# Recognition of a loop-rich surface on a DUF192 protein

A surface built mostly from loops poses a mixed chemical problem. Its nonpolar side chains invite burial, but the backbone groups and charges between them need new partners when water is displaced. A site on the DUF192 domain-containing protein from Nitrosomonadaceae posed this problem to a 70-residue minibinder. All structures and outcomes described here were computed, and none was measured.

Target sequence: MLRSLSIAIFVLLLPAQACADTPAPPPVITLRILDHTLTAEIAHTPAAREKGLMHRSALEQNRGMLFIFPTVDIYGMWMLNTAIPLSVAFLDEQGIILNIANMAPFSTVPHYSAKPAKYALEMNLGWFTEKGITVGHQAHGLDQAPVAE

Starting binder: MDEEELKRLFKKMKKNPELLELFKRMLRNVIGGPDDYDIESDELDEEEEEIYLQHFPSFLKIYGEEKLNR

Co-folded model of the target and the binder:
Amino acid sequence: MLRSLSIAIFVLLLPAQACADTPAPPPVITLRILDHTLTAEIAHTPAAREKGLMHRSALEQNRGMLFIFPTVDIYGMWMLNTAIPLSVAFLDEQGIILNIANMAPFSTVPHYSAKPAKYALEMNLGWFTEKGITVGHQAHGLDQAPVAE
Amino acid sequence: MDEEELKRLFKKMKKNPELLELFKRMLRNVIGGPDDYDIESDELDEEEEEIYLQHFPSFLKIYGEEKLNR
Repeated sequence: MLRSLSIAIFVLLLPAQACADTPAPPPVITLRILDHTLTAEIAHTPAAREKGLMHRSALEQNRGMLFIFPTVDIYGMWMLNTAIPLSVAFLDEQGIILNIANMAPFSTVPHYSAKPAKYALEMNLGWFTEKGITVGHQAHGLDQAPVAE
Repeated sequence: MDEEELKRLFKKMKKNPELLELFKRMLRNVIGGPDDYDIESDELDEEEEEIYLQHFPSFLKIYGEEKLNR
């Protein structure tokens, strides 16, 4: 009898394969600086920016976080509750690197953008220096970035 | 710059309403900054002055010492 057909259709509709058990992956963007490609998690909401990379134990190679600010202004960063040693590049609206700072884990020493910034890009400590990236270089791919909240 | 000169310039900045407001905006723009800064008052909280002095060298670098000495 066709009781098995109802089960087969129900299996195709079962939410067990749905997103209910798996959190959505964080949004990411691919950026390029010089000939170097990176993947950045996007922090474009107040909550995502506040959390940053806090409580993380590691970043994979060539992964980072792109902070997207709601206005172009002087912004600061610190390493409260942040165990990963990081470097930050502050970027203008065109993605030009304004300044780079190295940030010690757990430090509350503030690191400010040298000029009004639209973005901050956090990478593992020393990533920019290792790649020969410095002030005046441009991050490409920001046209794909979401609008900050 | 030595610590005494930094404290002197900080006092001078606090007496200038325009500069004080710029400094308060800088403090508000620290990502993930502590909520307990008293940055909405007309004056900065003196109990937190040592914390504010951690930010002041950046203020001087960005906005220049010249504005404070005029």

In the starting model, the binder's second helix brought Arg25, Met26 and Asn29 against target residues Asp73 to Gly76 and Tyr112. The following binder loop reached target Arg49, Met77 and Trp78, while the third helix met target Ile74, Pro110 and Tyr112. Each trial modified the incumbent, the best design up to that point, and was judged against it.

## Trial 1: M26V and I62W

The replacements M26V, in the second helix, and I62W, in the third, brought a large predicted loss. Binder Met26 had rested against target Tyr112 and hydrogen-bonded to it through its own backbone, while binder Ile62 had covered target Ile74. The variant could not be placed reliably. Both positions stayed hydrophobic, suggesting a problem of shape, though neither replacement was isolated.

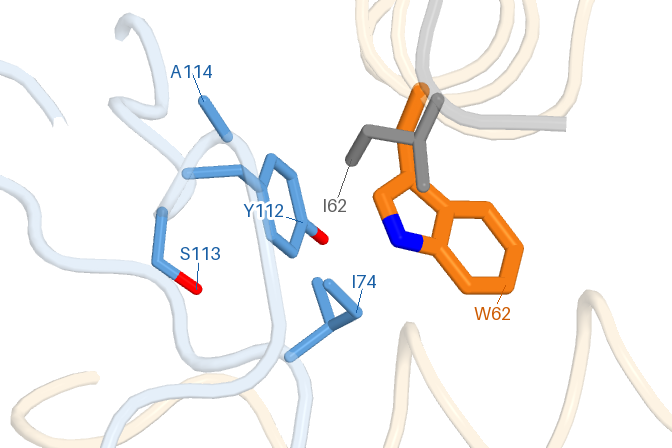
I62W is overlaid on the earlier pose near target Ile74 and Tyr112, with the old side chain gray, the new one orange and target residues blue. The close-ups each come from a single predicted structure, whose polar contacts are dashed; the discussion ignores those that don't recur across predictions.

## Trial 2: I31Q

The loop replacement I31Q was predicted to be tolerated, ranking about level with the incumbent, which was kept. Binder Ile31 had contacted target Arg49, Phe67, Phe69 and Met77. Glutamine lay against target Phe67, Met77 and Trp78, kept the backbone hydrogen bond with Gly76, and added hydrogen bonds to Trp78 and the Arg49 backbone. Binder Gly32 and Pro34 lost their contacts with target Trp78, perhaps offsetting these additions.

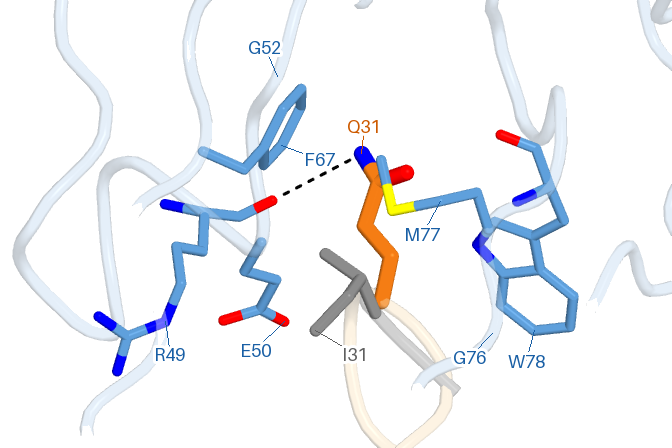
I31Q is shown among target Arg49, Phe67, Gly76, Met77 and Trp78.

## Trial 3: S58E

In the third helix, S58E was strongly disfavored by the calculation. The small serine had sat against target Tyr112, and with glutamate no dependable binding arrangement emerged. A longer, charged side chain may have been costly to accommodate beside the aromatic ring.

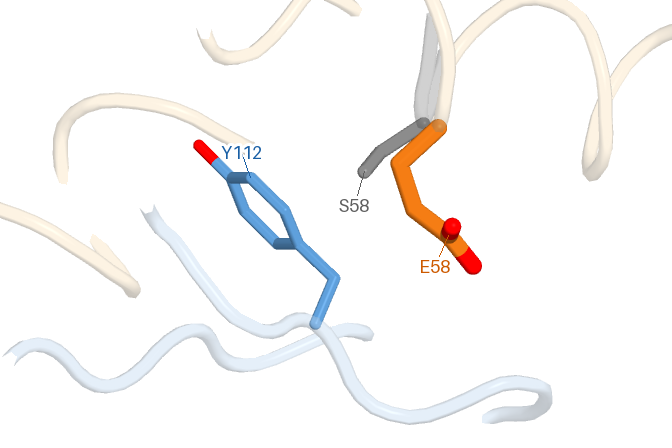
S58E is superimposed on the earlier pose beside target Tyr112.

## Trial 4: N69D

The predicted effect of N69D, in the fourth helix, was neutral, and the incumbent stayed. Neither asparagine nor aspartate made lasting contact with the target, consistent with the added charge mattering little.

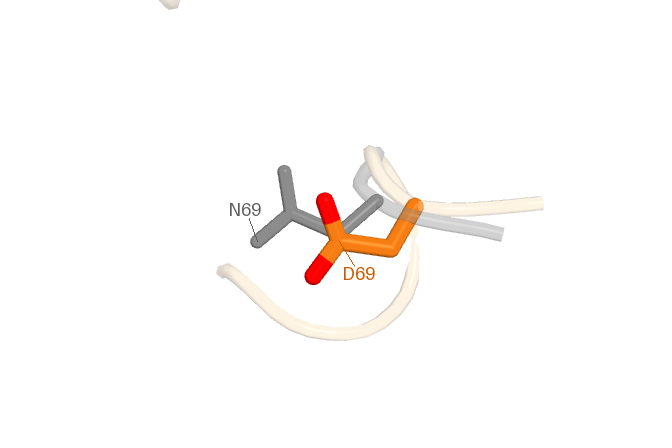
N69D is shown with no target residue close enough to draw.

## Trial 5: P34L and Y63R

Combining P34L in the loop with Y63R in the third helix gave a design that ranked far lower. Binder Pro34 had leaned on target Trp78, whereas binder Tyr63 had only grazed target Ile74. The variant's placement was uncertain. Losing the proline ring may have loosened the loop, but the arginine could also have been responsible.

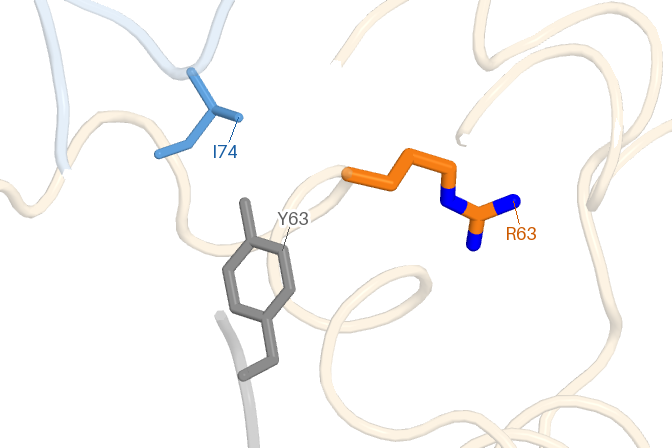
Y63R is laid onto the earlier pose near target Ile74.

## Trial 6: G32E

The loop replacement G32E produced a predicted loss. The backbone of binder Gly32 had hydrogen-bonded to target Trp78. Glutamate lost that bond and merely brushed its target neighbors, including Glu50 and Trp78. The loop may have depended on glycine's small size or unusual backbone freedom.

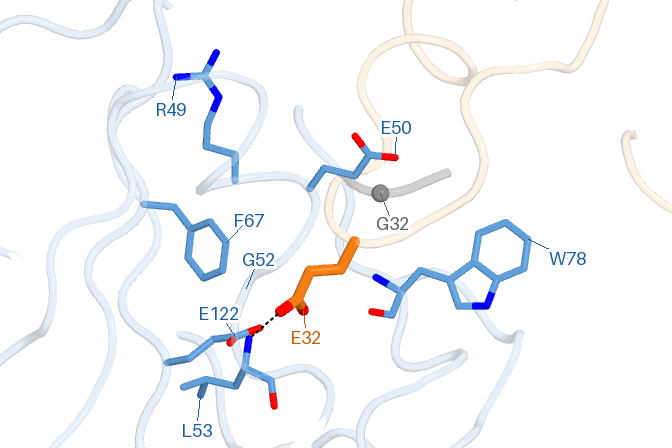
G32E is shown near target Arg49, Glu50, Leu53 and Trp78.

## Trial 7: G32F and P34Q

Together, the loop replacements G32F and P34Q were predicted to be severely damaging. Both original residues had engaged target Trp78, glycine through its backbone and proline through packing. No trustworthy complex was obtained, so the added bulk and the missing proline ring both remained possible causes.

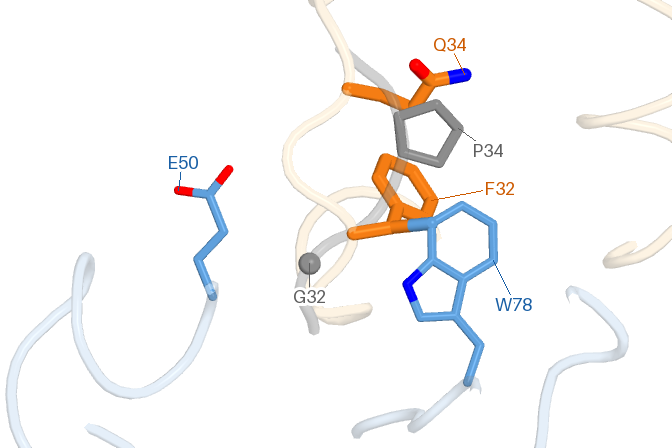
G32F and P34Q appear with target Glu50 and Trp78.

## Trial 8: N29T

For N29T, in the second helix, the predicted effect was strongly negative. Binder Asn29 had hydrogen-bonded to target Asp73 and the Ile74 backbone, lain against Tyr75, and paired its own backbone with that of target Gly76. The threonine variant had no well-defined placement. Its shorter, branched side chain probably could not reproduce the amide's reach and bonding geometry.

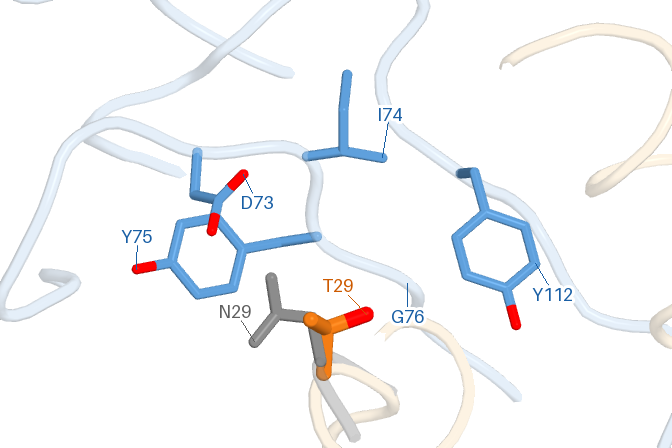
N29T is shown beside target Asp73, Ile74, Tyr75 and Gly76.

## Trial 9: I31P and S41N

Together, the loop replacements I31P and S41N were predicted to be advantageous, and both entered the incumbent. Binder Pro31 retained contact with target Arg49 and Met77 but gave up Phe67, Phe69 and the backbone bond with Gly76. Binder Gly32 also lost its bond to target Trp78, and binder position 41 had no persistent contact before or after. The contacts therefore did not explain the gain. Proline may have stiffened the loop usefully, but its contribution was not isolated.

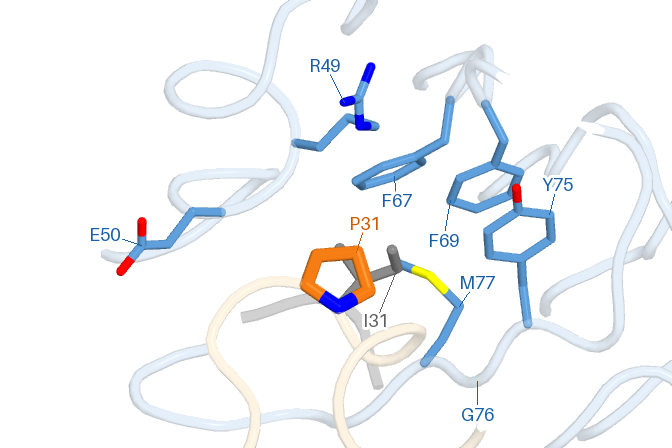
I31P is shown with target Arg49, Phe67, Phe69, Gly76 and Met77.

## Trial 10: M26F and G32A

Pairing M26F in the second helix with G32A in the loop caused a large predicted loss. Binder Phe26 met target Ile74 and Tyr112 without methionine's backbone hydrogen bond, and binder Ala32 pressed on target Trp78, which glycine had only skimmed. Binder Pro31 exchanged target Arg49 for Gly76 and Trp78, while binder Val30 and Pro34 lost that tryptophan. The added bulk apparently rearranged the interface, and the new contacts did not compensate.

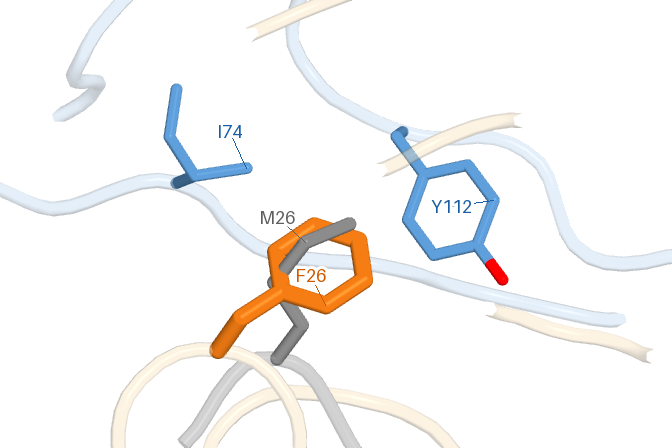
M26F appears beside target Ile74 and Tyr112.

## Trial 11: E49L

With E49L in the third helix, the design ranked higher and became the incumbent. Neither side chain consistently touched the target, so direct contacts offered no explanation. Leucine may have stabilized the helix or eased repulsion within an acidic stretch of the binder.

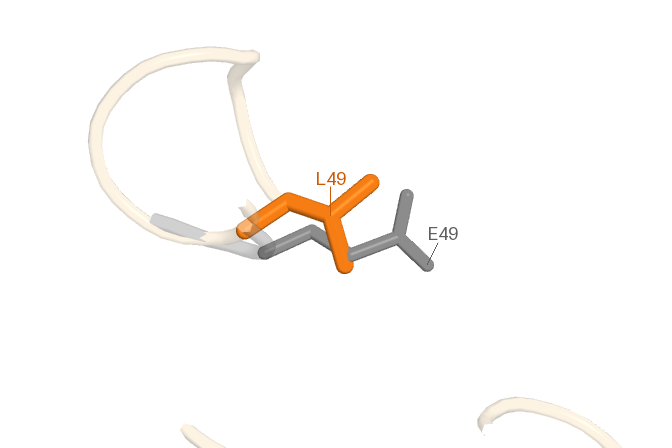
E49L is shown with no target residue within drawing distance.

## Trial 12: G32M and S58E

The calculation strongly disfavored G32M in the loop combined with S58E in the third helix. Binder Met32 reached target Glu50 and Met54, where glycine had made only glancing contacts. Binder Glu58 lost serine's contact with target Tyr112, and binder His55 lost its hydrogen bond to that tyrosine. New contacts from binder Tyr52 and Phe59 to target Pro110 and Ile74, respectively, suggested that the helix had shifted.

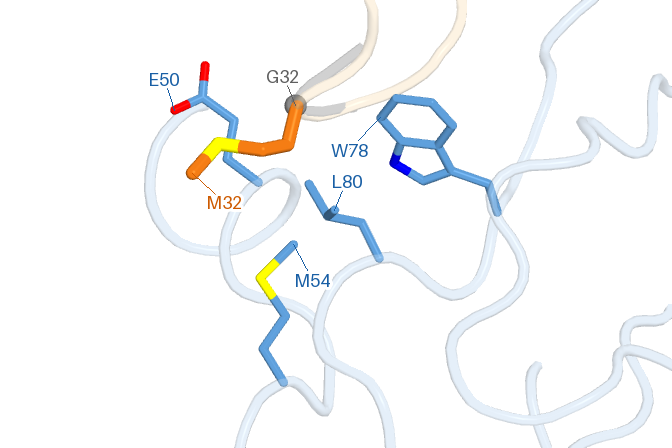
G32M is shown among target Glu50, Met54, Trp78 and Leu80.

## Trial 13: R25Y and P31E

A variant carrying R25Y in the second helix and P31E in the loop ranked far lower. Binder Arg25 had formed a salt bridge with target Asp73, and binder Pro31 had nestled against target Arg49 and Met77. No reliable complex was predicted. Loss of the charge pair was a plausible cause, although a more flexible loop could have contributed.

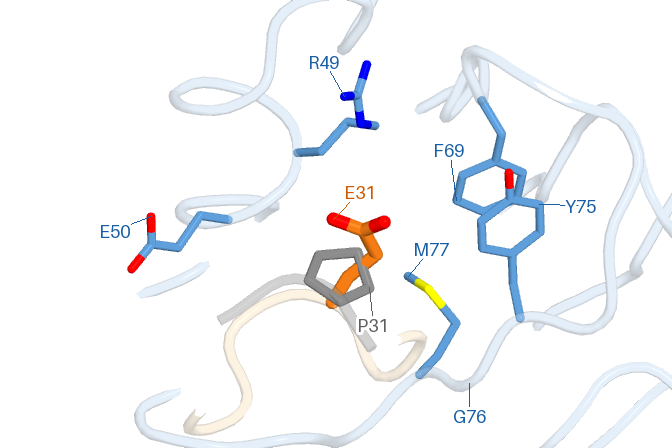
P31E appears near target Arg49, Glu50 and Met77.

## Trial 14: S58E and E65P

When S58E in the third helix accompanied E65P in the fourth, the predicted effect was negative. Binder Glu58 lay against target Tyr112 as serine had, and binder position 65 had no lasting contact in either form. Glutamate could thus fit in the model, suggesting that its cost involved charge burial as well as any crowding. Proline may also have disturbed its own helix.

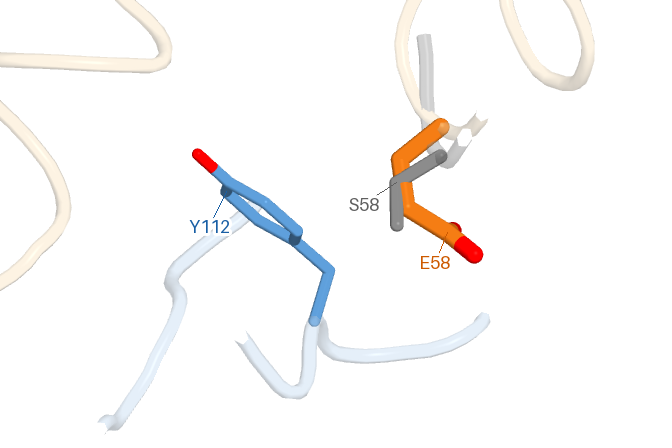
S58E is shown next to target Tyr112.

## Trial 15: G32M

On its own, the loop replacement G32M was predicted to be highly damaging. Glycine had lightly brushed target Glu50, Trp78 and Leu80, and the methionine variant could not be positioned with confidence. A residue with little direct contact evidently mattered, perhaps by allowing the loop its shape.

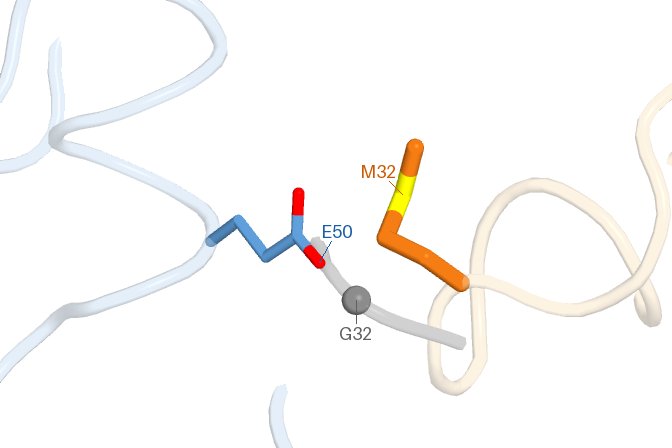
G32M is overlaid on the earlier pose near target Glu50.

## Trial 16: E40A and S58E

E40A in a loop and S58E in the third helix together gave a predicted loss. Binder position 40 made no sustained contact before or after, and binder Glu58 preserved the contact with target Tyr112. Contacts alone did not explain the result, but it agreed with the earlier losses involving this glutamate.

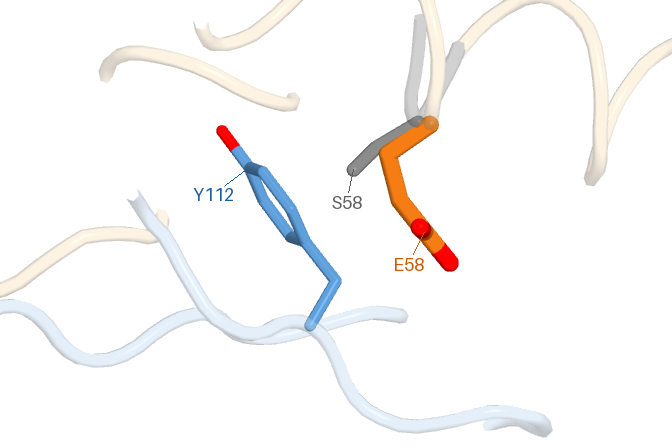
S58E appears alongside target Tyr112.

## Trial 17: P57K

Introducing P57K into the third helix had a strongly negative predicted effect. Neither residue steadily engaged the target, yet binder Pro34 lost target Trp78 and binder Phe59 gained target Ile74. The proline may have set a helix geometry that positioned other parts of the interface.

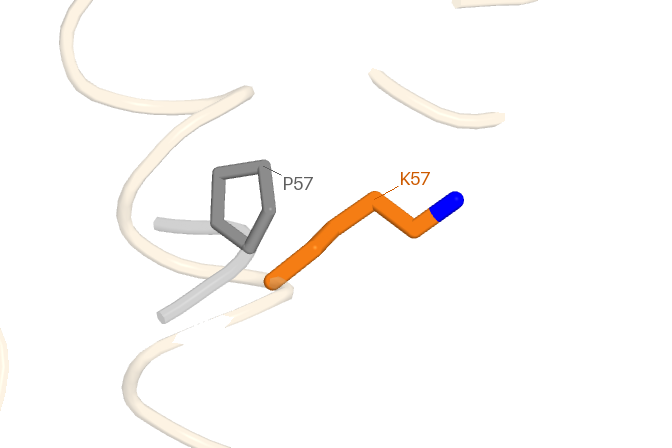
P57K is shown with the old binder laid onto the new pose and no target residue close enough to draw.

## Trial 18: L22I and Y37D

L22I in the second helix and Y37D in the following loop left the ranking essentially unchanged, and neither was carried forward. Both positions lacked persistent target contacts before and after, which may explain the tolerance.

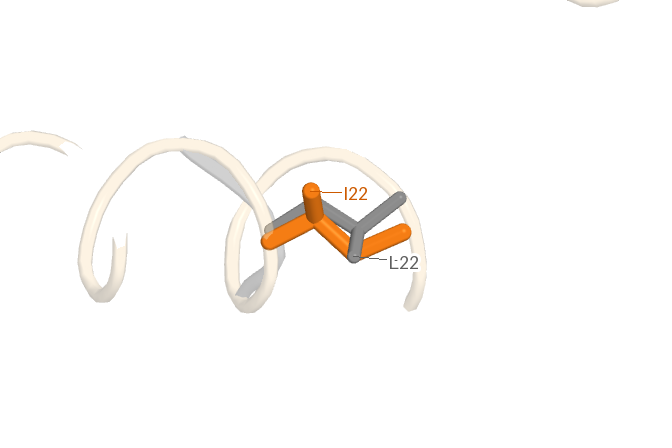
L22I is shown with no target residue in drawing range.

## The resulting design

The best design carried I31P, S41N and E49L and ranked far higher than the start. Its confidently predicted interface preserved most of the original contacts and included a hydrogen bond from binder Gln54 to target Thr108.

Final binder: MDEEELKRLFKKMKKNPELLELFKRMLRNVPGGPDDYDIENDELDEEELEIYLQHFPSFLKIYGEEKLNR

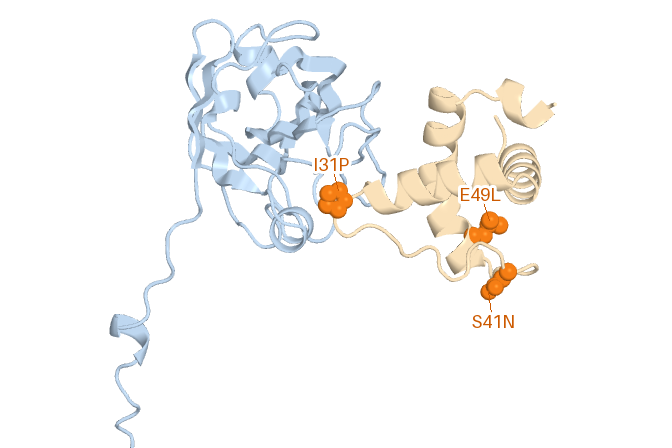
The final complex is shown with the target pale blue, the binder pale orange and the side chains changed by I31P, S41N and E49L as orange spheres.

## What the target wanted from a binder

The predictions favored a polar anchor in the binder's second helix, with the positive charge of Arg25 paired to target Asp73 and the amide of Asn29 bonded to that aspartate and the adjacent backbone. Around target Tyr112 they favored keeping the binder's flexible, nonpolar Met26, hydrogen-bonding His55 and small, uncharged Ser58, with aliphatic Ile62 over target Ile74. Single replacements supported the preferences at binder positions 29 and 58, whereas positions 25, 26 and 62 changed only in pairs and His55 was never varied.

In the binder loop, the predictions favored glycine at position 32, with compact, nonpolar Val30 and Pro34 against target Trp78. Binder position 31 was more permissive, accepting isoleucine, glutamine or proline. Away from the interface, leucine was favored at binder position 49 and proline at 57. The clearest changes to avoid were adding a side chain at position 32, replacing the amide at 29 with threonine, placing glutamate at 58 and exchanging the proline at 57 for lysine.